# Fitting a nanobody to a polar patch of β-strands

How does a protein grip a surface that water already suits? This site on the gamma-butyrobetaine hydroxylase-like N-terminal domain-containing protein from Acinetobacter consists of β-strands and loops, with acidic and polar side chains among the hydrophobic ones. A binder must compensate for the water it displaces.

Every statement about binding here, like every structure, comes from computation rather than experiment.

Target sequence: MQVKPSDIQFDTEHNLIHFVWENEKTVTLSHDQLRQSCPCAFCRYNKIKKLPVTLVEHVHVVELNSQGYGAQICFSDGHDKGIFPWIYIKNMS

Starting nanobody: EVQLVESGGGVVQPGRSLRLSCAASGFTISRYSVHWVRQAPGKGLEWIGNIFLKGRTNYNPSLKSLVTISRDDSTNTLYLQMNSLRAEDTAIYYCARRAPGEVYTYYSIRGLAYWGKGTLVTVSS

Predicted complex (target, then binder):
């Protein structure tokens, strides 16, 4: 079973990112889906406390850094503290 | 082992068209983003574009009207079609692929680790 995707592809025409596992399922996500699903402590706190969330307009992924078990995803709004485990990404539809 | 081999370069007159090829081995070309990059004499690397899943492409906006990237999955080969060639299109043209587990960025040559040796295109009257 492959934990880490073999490639991550930016689809700029459709504003999508494809996480590709060799001979397995590809997970396709929008930039907004990733931003709203950020699992960092700050985002988790807001979600757990059900605090109002201000939508950040025009957010896109600037950089994705592999961290072994997952990816640090850096967003255009400066939000960069979230590490998305590969299994977390694989289970996002 | 991952290998990329460019071909199809040569001397071509301004206004003409040229198609470059990149033969890939060691990986399935349809499962990875594969990129075209060029370097004009005395200049830095310039990203041209890439092709990825379902044959979808991204292009450098400044070159989008001049180039078309395609591939043939049955021969594991990437193509760059260049039209209306100009003297400033003289460059070494490379195909390249990202290494696994590296940095992934938008419109960037960062993290491209597997490169061909390049093919020279000279646009000259």
């Amino acid at each position: 079973m492959q934990v880490k995707p073999s490639d991550i592809q930016f689809d700029t025409e459709h504003n999508l990112i494809h996480f590709v596992w060799e001979n397995e399922k590809t997970v396709t996500l929008s930039h907004d889906q990733l931003r709203q699903s950020c699992p960092c402590a700050f985002c988790r706190y807001n979600k757990i406390k059900k605090l109002p969330v201000t939508l950040v307009e025009h957010v896109h992924v600037v950089e994705l850094n592999s961290q072994g078990y997952g990816a640090q995803i850096c967003f255009s709004d400066g939000h960069d503290k979230g590490i998305f485990p590969w299994i977390y990404i694989k289970n996002m539809s | 082992e991952v290998q990329l081999v460019e071909s199809g370069g040569g001397v071509v007159q301004p206004g003409r068209s040229l198609r470059l090829s990149c033969a890939a081995s060691g990986f399935t070309i349809s499962r990875y983003s594969v990129h075209w990059v060029r370097q004009a004499p005395g200049k830095g690397l310039e990203w041209i574009g890439n092709i990825f899943l379902k044959g979808r492409t991204n292009y450098n906006p400044s070159l989008k009207s001049l180039v078309t990237i395609s591939r043939d999955d049955s021969t594991n080969t990437l193509y760059l079609q260049m039209n209306s060639l100009r003297a400033e299109d003289t460059a070494i043209y490379y195909c390249a692929r990202r290494a696994p587990g590296e940095v992934y960025t938008y419109y960037s040559i960062r993290g491209l680790a597997y490169w061909g040796k390049g093919t020279l295109v000279t646009v000259s009257s």

Numbering runs sequentially along each chain, without an antibody scheme. Each variant carries mutations in the template, the best nanobody so far.

## p.Tyr32Thr

In CDR1, Tyr32 rests against target Ser6 and Asp7. What happens with threonine?

Computed binding goes down, and no reliable pose emerges. Threonine keeps a hydroxyl but probably lacks the ring's reach.

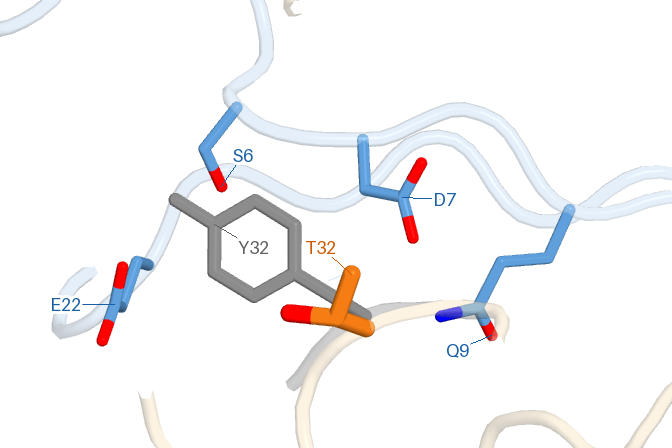
p.Tyr32Thr, with the old side chain gray, the new one orange, and target Ser6, Asp7, Gln9 and Glu22 blue. Throughout, dashed lines are the polar contacts of just the one model drawn; only those that persist from model to model count as bonds in the text.

## p.Tyr32Arg and p.Val103Gly

Tyr32 meets target Ser6 and Asp7, while Val103 in CDR3 touches target Glu63. How do arginine and glycine fare?

The pair brings a predicted loss. With the complex uncertain, neither mutation can be singled out.

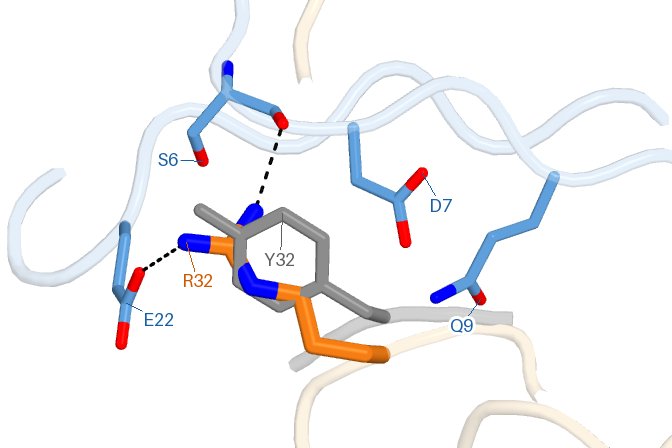
p.Tyr32Arg beside target Ser6, Asp7, Gln9 and Glu22.

## p.Arg56Glu

Arg56 in CDR2 forms a salt bridge with target Asp11 and leans on target His14. What does reversing its charge do?

The variant is predicted to bind more weakly and cannot be placed reliably. Repulsion from target Asp11 is a plausible cause.

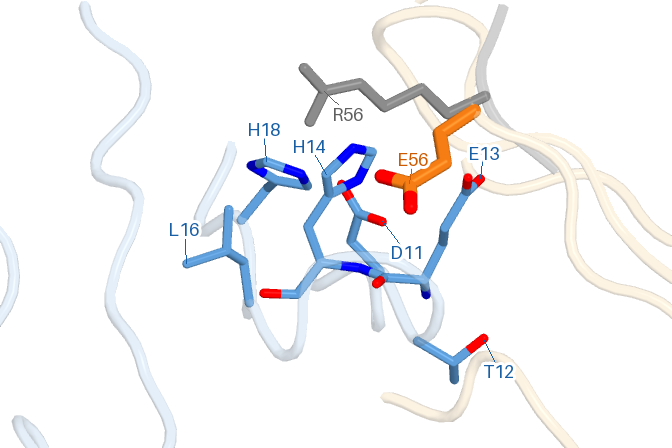
p.Arg56Glu overlaid on the template's pose, near target Asp11 and His14.

## p.Phe52Val

Phe52 in CDR2 covers target Gln9, Asp11 and His18. How does the smaller valine compare?

Computed binding is about unchanged, so the template stays. Valine reaches only target Gln9, but new contacts elsewhere, including binder Tyr32 against target Glu22, may compensate.

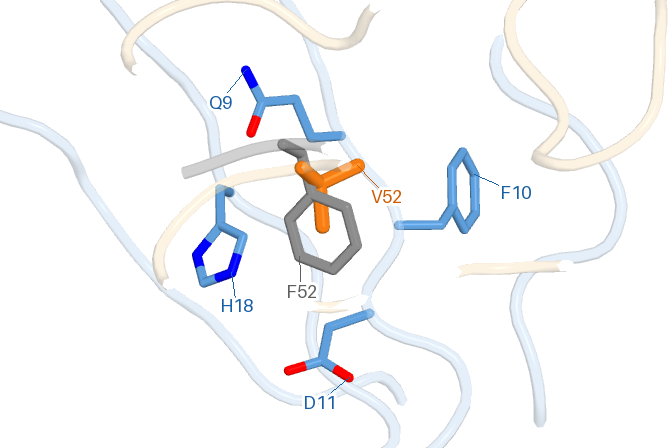
p.Phe52Val beside target Gln9, Phe10, Asp11 and His18.

## p.Phe52Ala

What if the same ring over target Gln9, Asp11 and His18 gives way to alanine?

This is predicted to diminish binding, leaving no dependable pose. A methyl group may offer too little packing surface where valine suffices.

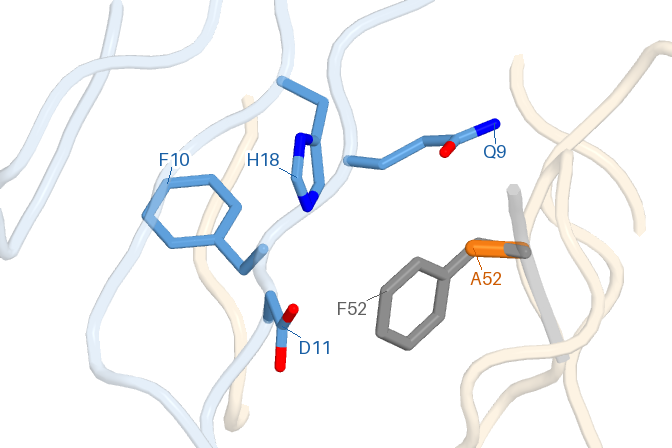
p.Phe52Ala beside target Gln9, Phe10, Asp11 and His18.

## p.Gly101Gln

Gly101 in CDR3 only grazes target Lys4 and Ser66. What does a glutamine side chain bring?

It brings a predicted loss and an unsettled complex. The loop may need glycine's small size or backbone freedom.

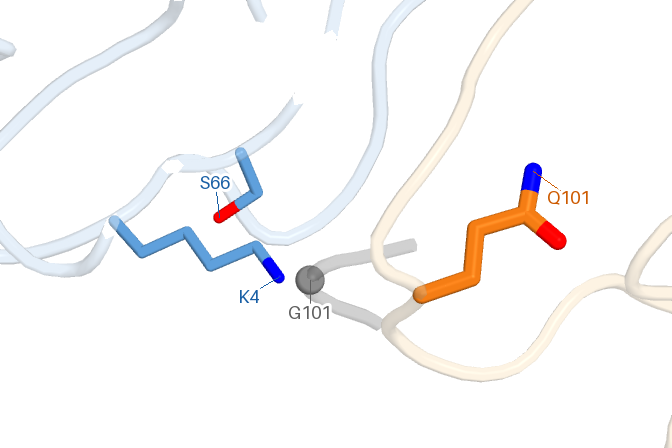
p.Gly101Gln near target Lys4 and Ser66.

## p.Arg56Tyr

Arg56 pairs with target Asp11 and touches target His14. How does an uncharged aromatic ring fare?

Predicted binding holds about level, and the template is retained. Tyrosine loses the salt bridge but still meets target His14, while binder Gly101 gains a backbone hydrogen bond to target Ser66. The positive charge appears replaceable.

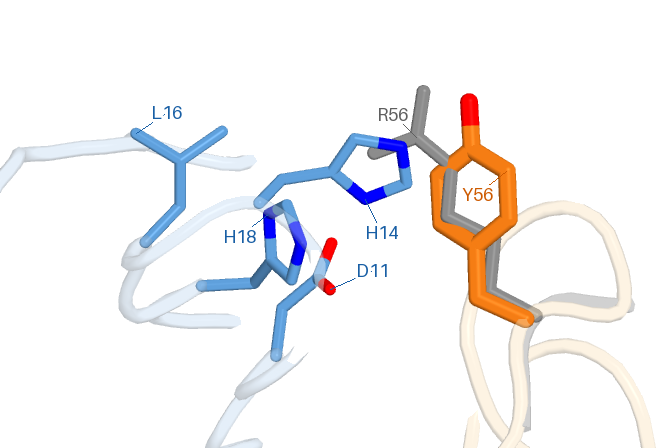
p.Arg56Tyr beside target Asp11, His14, Leu16 and His18.

## p.Ile29Phe

Ile29 in CDR1 makes no consistent contact with the target. Does a change to phenylalanine matter?

Computed binding goes down, and the pose becomes doubtful. Contacts do not explain this, although the ring might distort CDR1.

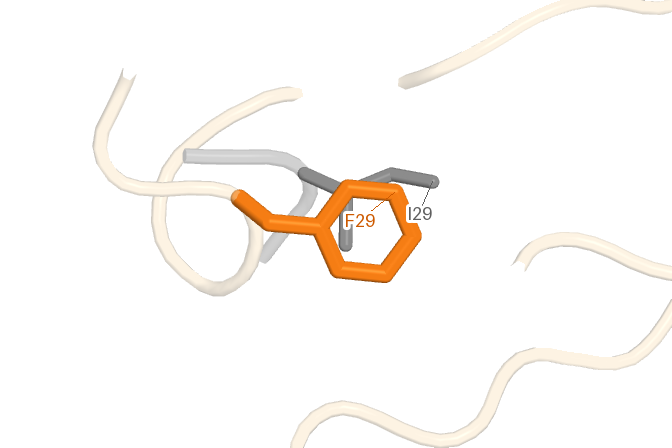
p.Ile29Phe, with no target residue near enough to draw.

## p.Tyr32Asn

How does asparagine fare in place of Tyr32, against target Ser6 and Asp7?

The variant is predicted to bind more weakly, without a convincing pose. Together with threonine, it suggests that a small polar group cannot replace this ring.

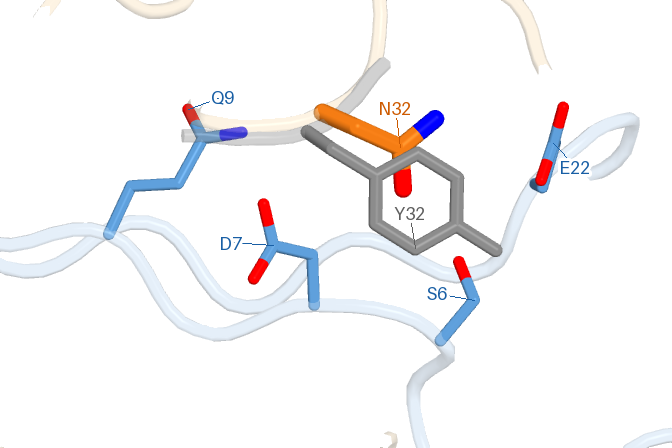
p.Tyr32Asn beside target Ser6, Asp7, Gln9 and Glu22.

## p.Thr105Arg

Thr105 in CDR3 lies against target Glu63. What does a positive charge do here?

Computed binding hardly moves, and the starting nanobody remains the template. Arginine keeps the contact and adds a salt bridge, perhaps of little value because binder Arg110 already pairs with that glutamate.

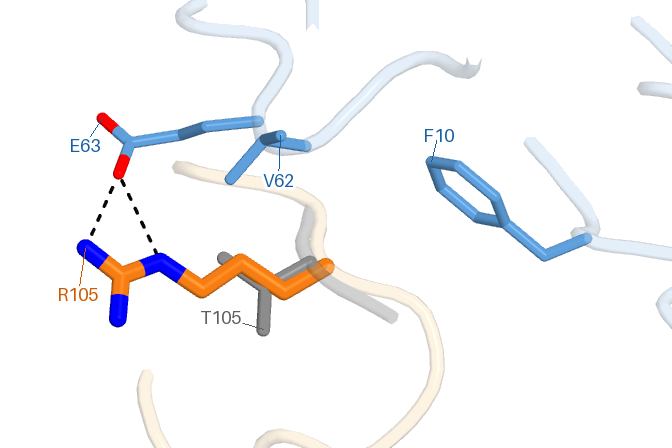
p.Thr105Arg beside target Phe10, Val62 and Glu63.

## p.Glu102Gly

Glu102 in CDR3 brushes target Leu64 and Ser66. What follows from removing its side chain?

A large predicted gain follows, making this the template. Gly102 forms a backbone-to-backbone hydrogen bond with target Ser66, while binder Pro100 now meets target Ser6 and binder Tyr104 reaches target Phe10. Shedding bulk and charge probably lets a more flexible loop settle against the strand.

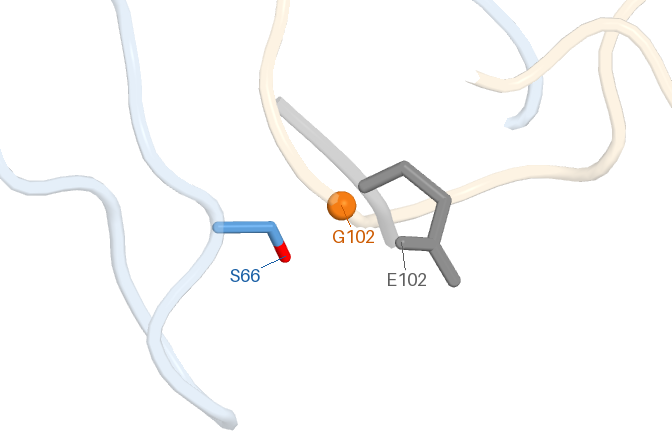
p.Glu102Gly beside target Ser66.

## p.Tyr106Pro

Tyr106 in CDR3 now touches target Phe10 and Thr12 and hydrogen-bonds to the backbone of target Val61. How does proline compare?

It is predicted to boost binding and is carried forward. Proline retains only the contact with target Phe10, and binder Tyr107 gains a hydrogen bond to target Thr12. A stiffer loop may outweigh hydrogen bonds lost here and in CDR1.

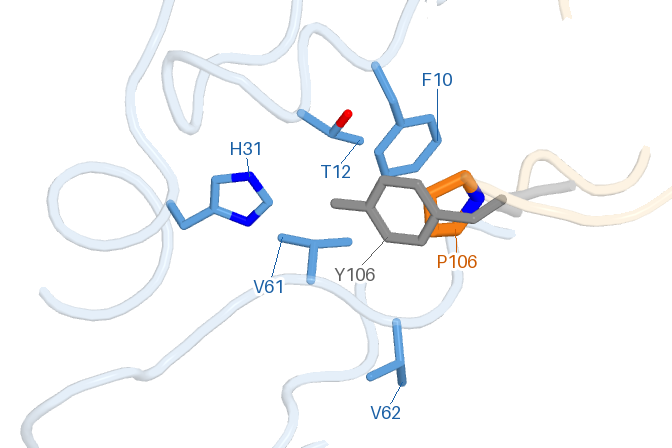
p.Tyr106Pro near target Phe10, Thr12, Val61 and Val62.

## p.Phe52Glu

In this template, Phe52 spans target Gln9, Phe10, Asp11 and His18. What happens with glutamate?

Computed binding goes down sharply. Glutamate touches only target Gln9, which loses its backbone hydrogen bond with binder Arg31. Reduced packing and a negative charge near target Asp11 probably both contribute.

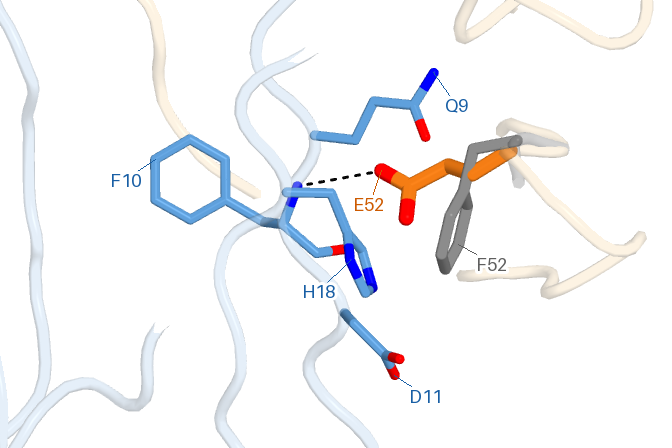
p.Phe52Glu beside target Gln9, Phe10, Asp11 and His18.

## p.Ser33Arg and p.Gly101Arg

Ser33 in CDR1 makes a backbone hydrogen bond to target Asp7 and touches target Gln9; binder Gly101 skims target Lys4 and Ser66. What if both become arginine?

The predicted loss is large, with no trustworthy pose. Crowding is plausible at either position.

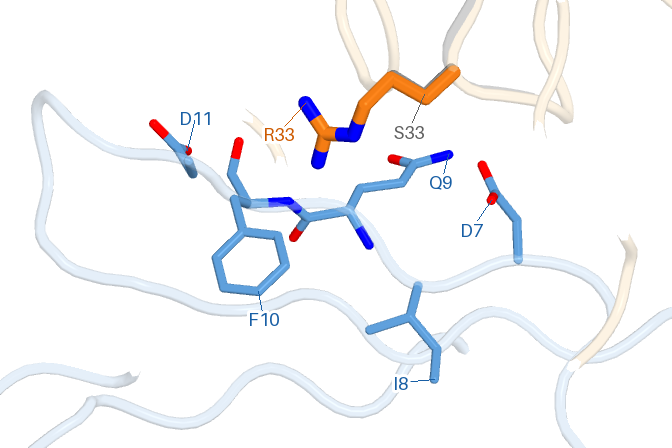
p.Ser33Arg overlaid on the template's pose, near target Asp7, Ile8 and Gln9.

## p.Pro100Glu and p.Tyr107Gly

In CDR3, Pro100 rests on target Ser6, while Tyr107 touches and hydrogen-bonds to target Thr12. How do glutamate and glycine fare?

The variant is predicted to bind far more weakly. Glu100 merely grazes target Lys4 and Ser6, and Gly107 holds no lasting contact. Either mutation could be responsible.

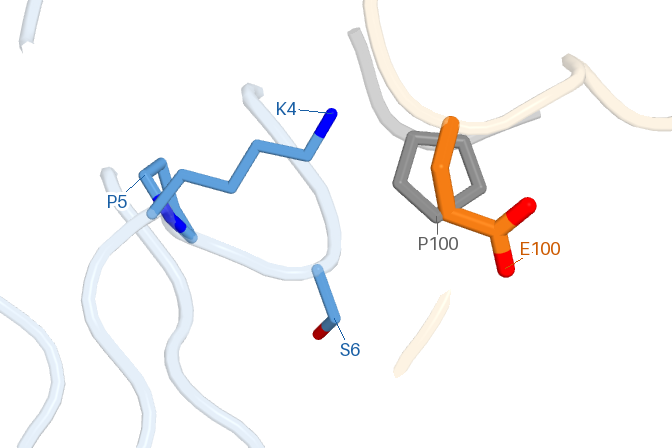
p.Pro100Glu near target Lys4, Pro5 and Ser6.

## p.Asn58Leu and p.Arg98Tyr

Asn58 in CDR2 hydrogen-bonds to target Phe10 and Thr12, whereas Arg98 in CDR3 has no regular target partner. What do leucine and tyrosine change?

Computed binding goes up, and both enter the template. Leu58 lies against target Glu13, and Tyr98 lightly touches target Asp7 and Ile8. Binder framework residue Lys64 gains a salt bridge to target Glu13, and binder Pro106 reaches target Val62. These contacts may outweigh the hydrogen bonds lost at binder positions 58 and 107, but neither mutation can take sole credit.

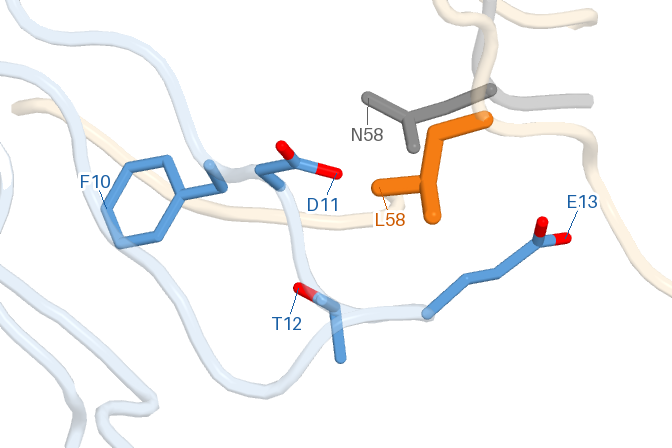
p.Asn58Leu beside target Phe10, Asp11, Thr12 and Glu13.

## p.Thr105Ile

Thr105 still meets target Glu63. How does isoleucine, also branched but nonpolar, compare?

It is predicted to diminish binding greatly, leaving the pose unresolved. Since an earlier template tolerates arginine, this position may need polarity beside the carboxylate.

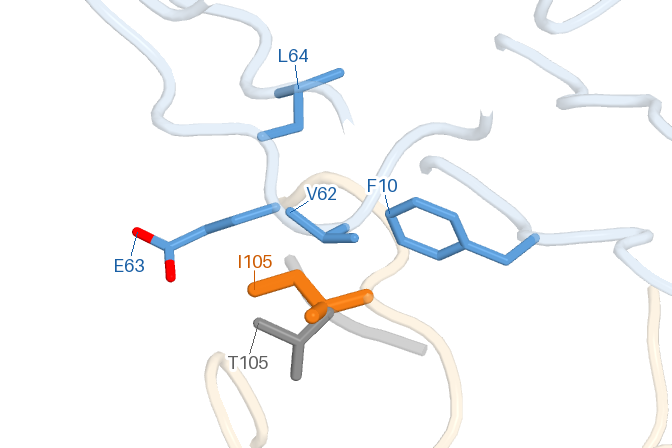
p.Thr105Ile overlaid on the template's pose, near target Phe10, Val62, Glu63 and Leu64.

## p.Pro100Glu

Pro100 sits against target Ser6. What does glutamate do on its own?

Computed binding stays about the same, and the template keeps proline. Glutamate preserves the contact despite approaching the like charge of target Glu22. This points to p.Tyr107Gly as the costlier half of the earlier pair, though the templates differ.

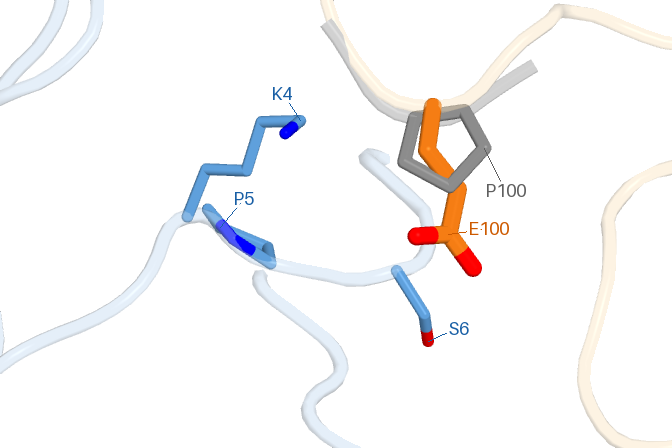
p.Pro100Glu beside target Lys4, Pro5 and Ser6.

## p.Tyr104Thr

Tyr104 in CDR3 nestles against target Ile8, Phe10 and Leu64, sharing a backbone hydrogen bond with that leucine. What happens with threonine?

The result is a large predicted loss. Threonine keeps the backbone bond and touches target Phe10 and Leu64, but misses target Ile8. The ring probably fills this hydrophobic patch more completely.

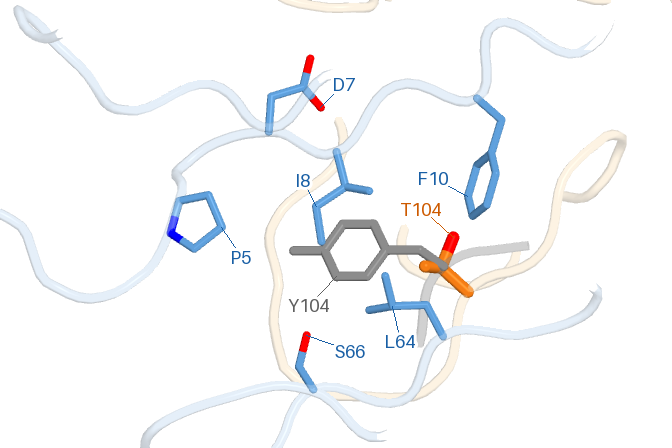
p.Tyr104Thr near target Ile8, Phe10 and Leu64.

## What this target wants from a binder

The best design combines p.Asn58Leu, p.Arg98Tyr, p.Glu102Gly and p.Tyr106Pro. It is predicted to bind far more tightly than the start, with a confidently modelled interface.

Final nanobody: EVQLVESGGGVVQPGRSLRLSCAASGFTISRYSVHWVRQAPGKGLEWIGNIFLKGRTLYNPSLKSLVTISRDDSTNTLYLQMNSLRAEDTAIYYCARYAPGGVYTPYSIRGLAYWGKGTLVTVSS

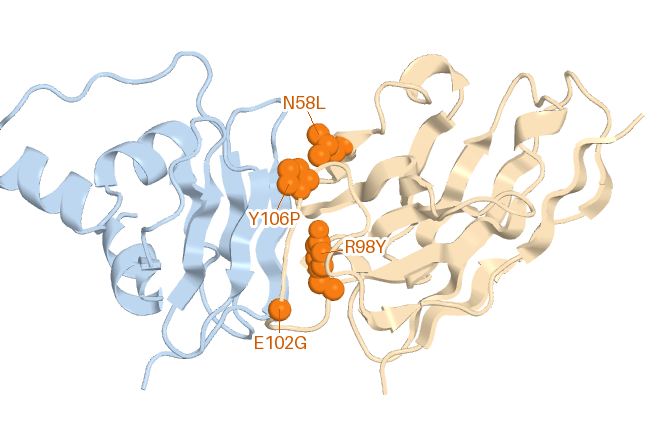
The final complex, with the target pale blue, the binder pale orange, and side chains that differ from the start as orange spheres.

The predictions favor backbone hydrogen bonds to the target's strands: from CDR1 and Leu53 to target Asp7 and Gln9, and from CDR3 to target Leu64 and Ser66. Within CDR3, they favor glycines at 101 and 102, a large ring at 104 over the hydrophobic patch, a polar residue at 105 beside target Glu63, proline at 106 and probably tyrosine at 107.

Elsewhere in the binder, they favor isoleucine at 29, tyrosine at 32, a hydrophobic side chain such as phenylalanine or valine at 52, arginine or tyrosine at 56, and Leu58 together with Tyr98.

They argue against acidic residues at binder positions 52 and 56, near target Asp11, against shrinking the rings at 32 and 104, and against placing arginines at both 33 and 101. An added salt bridge does not by itself ensure a predicted gain.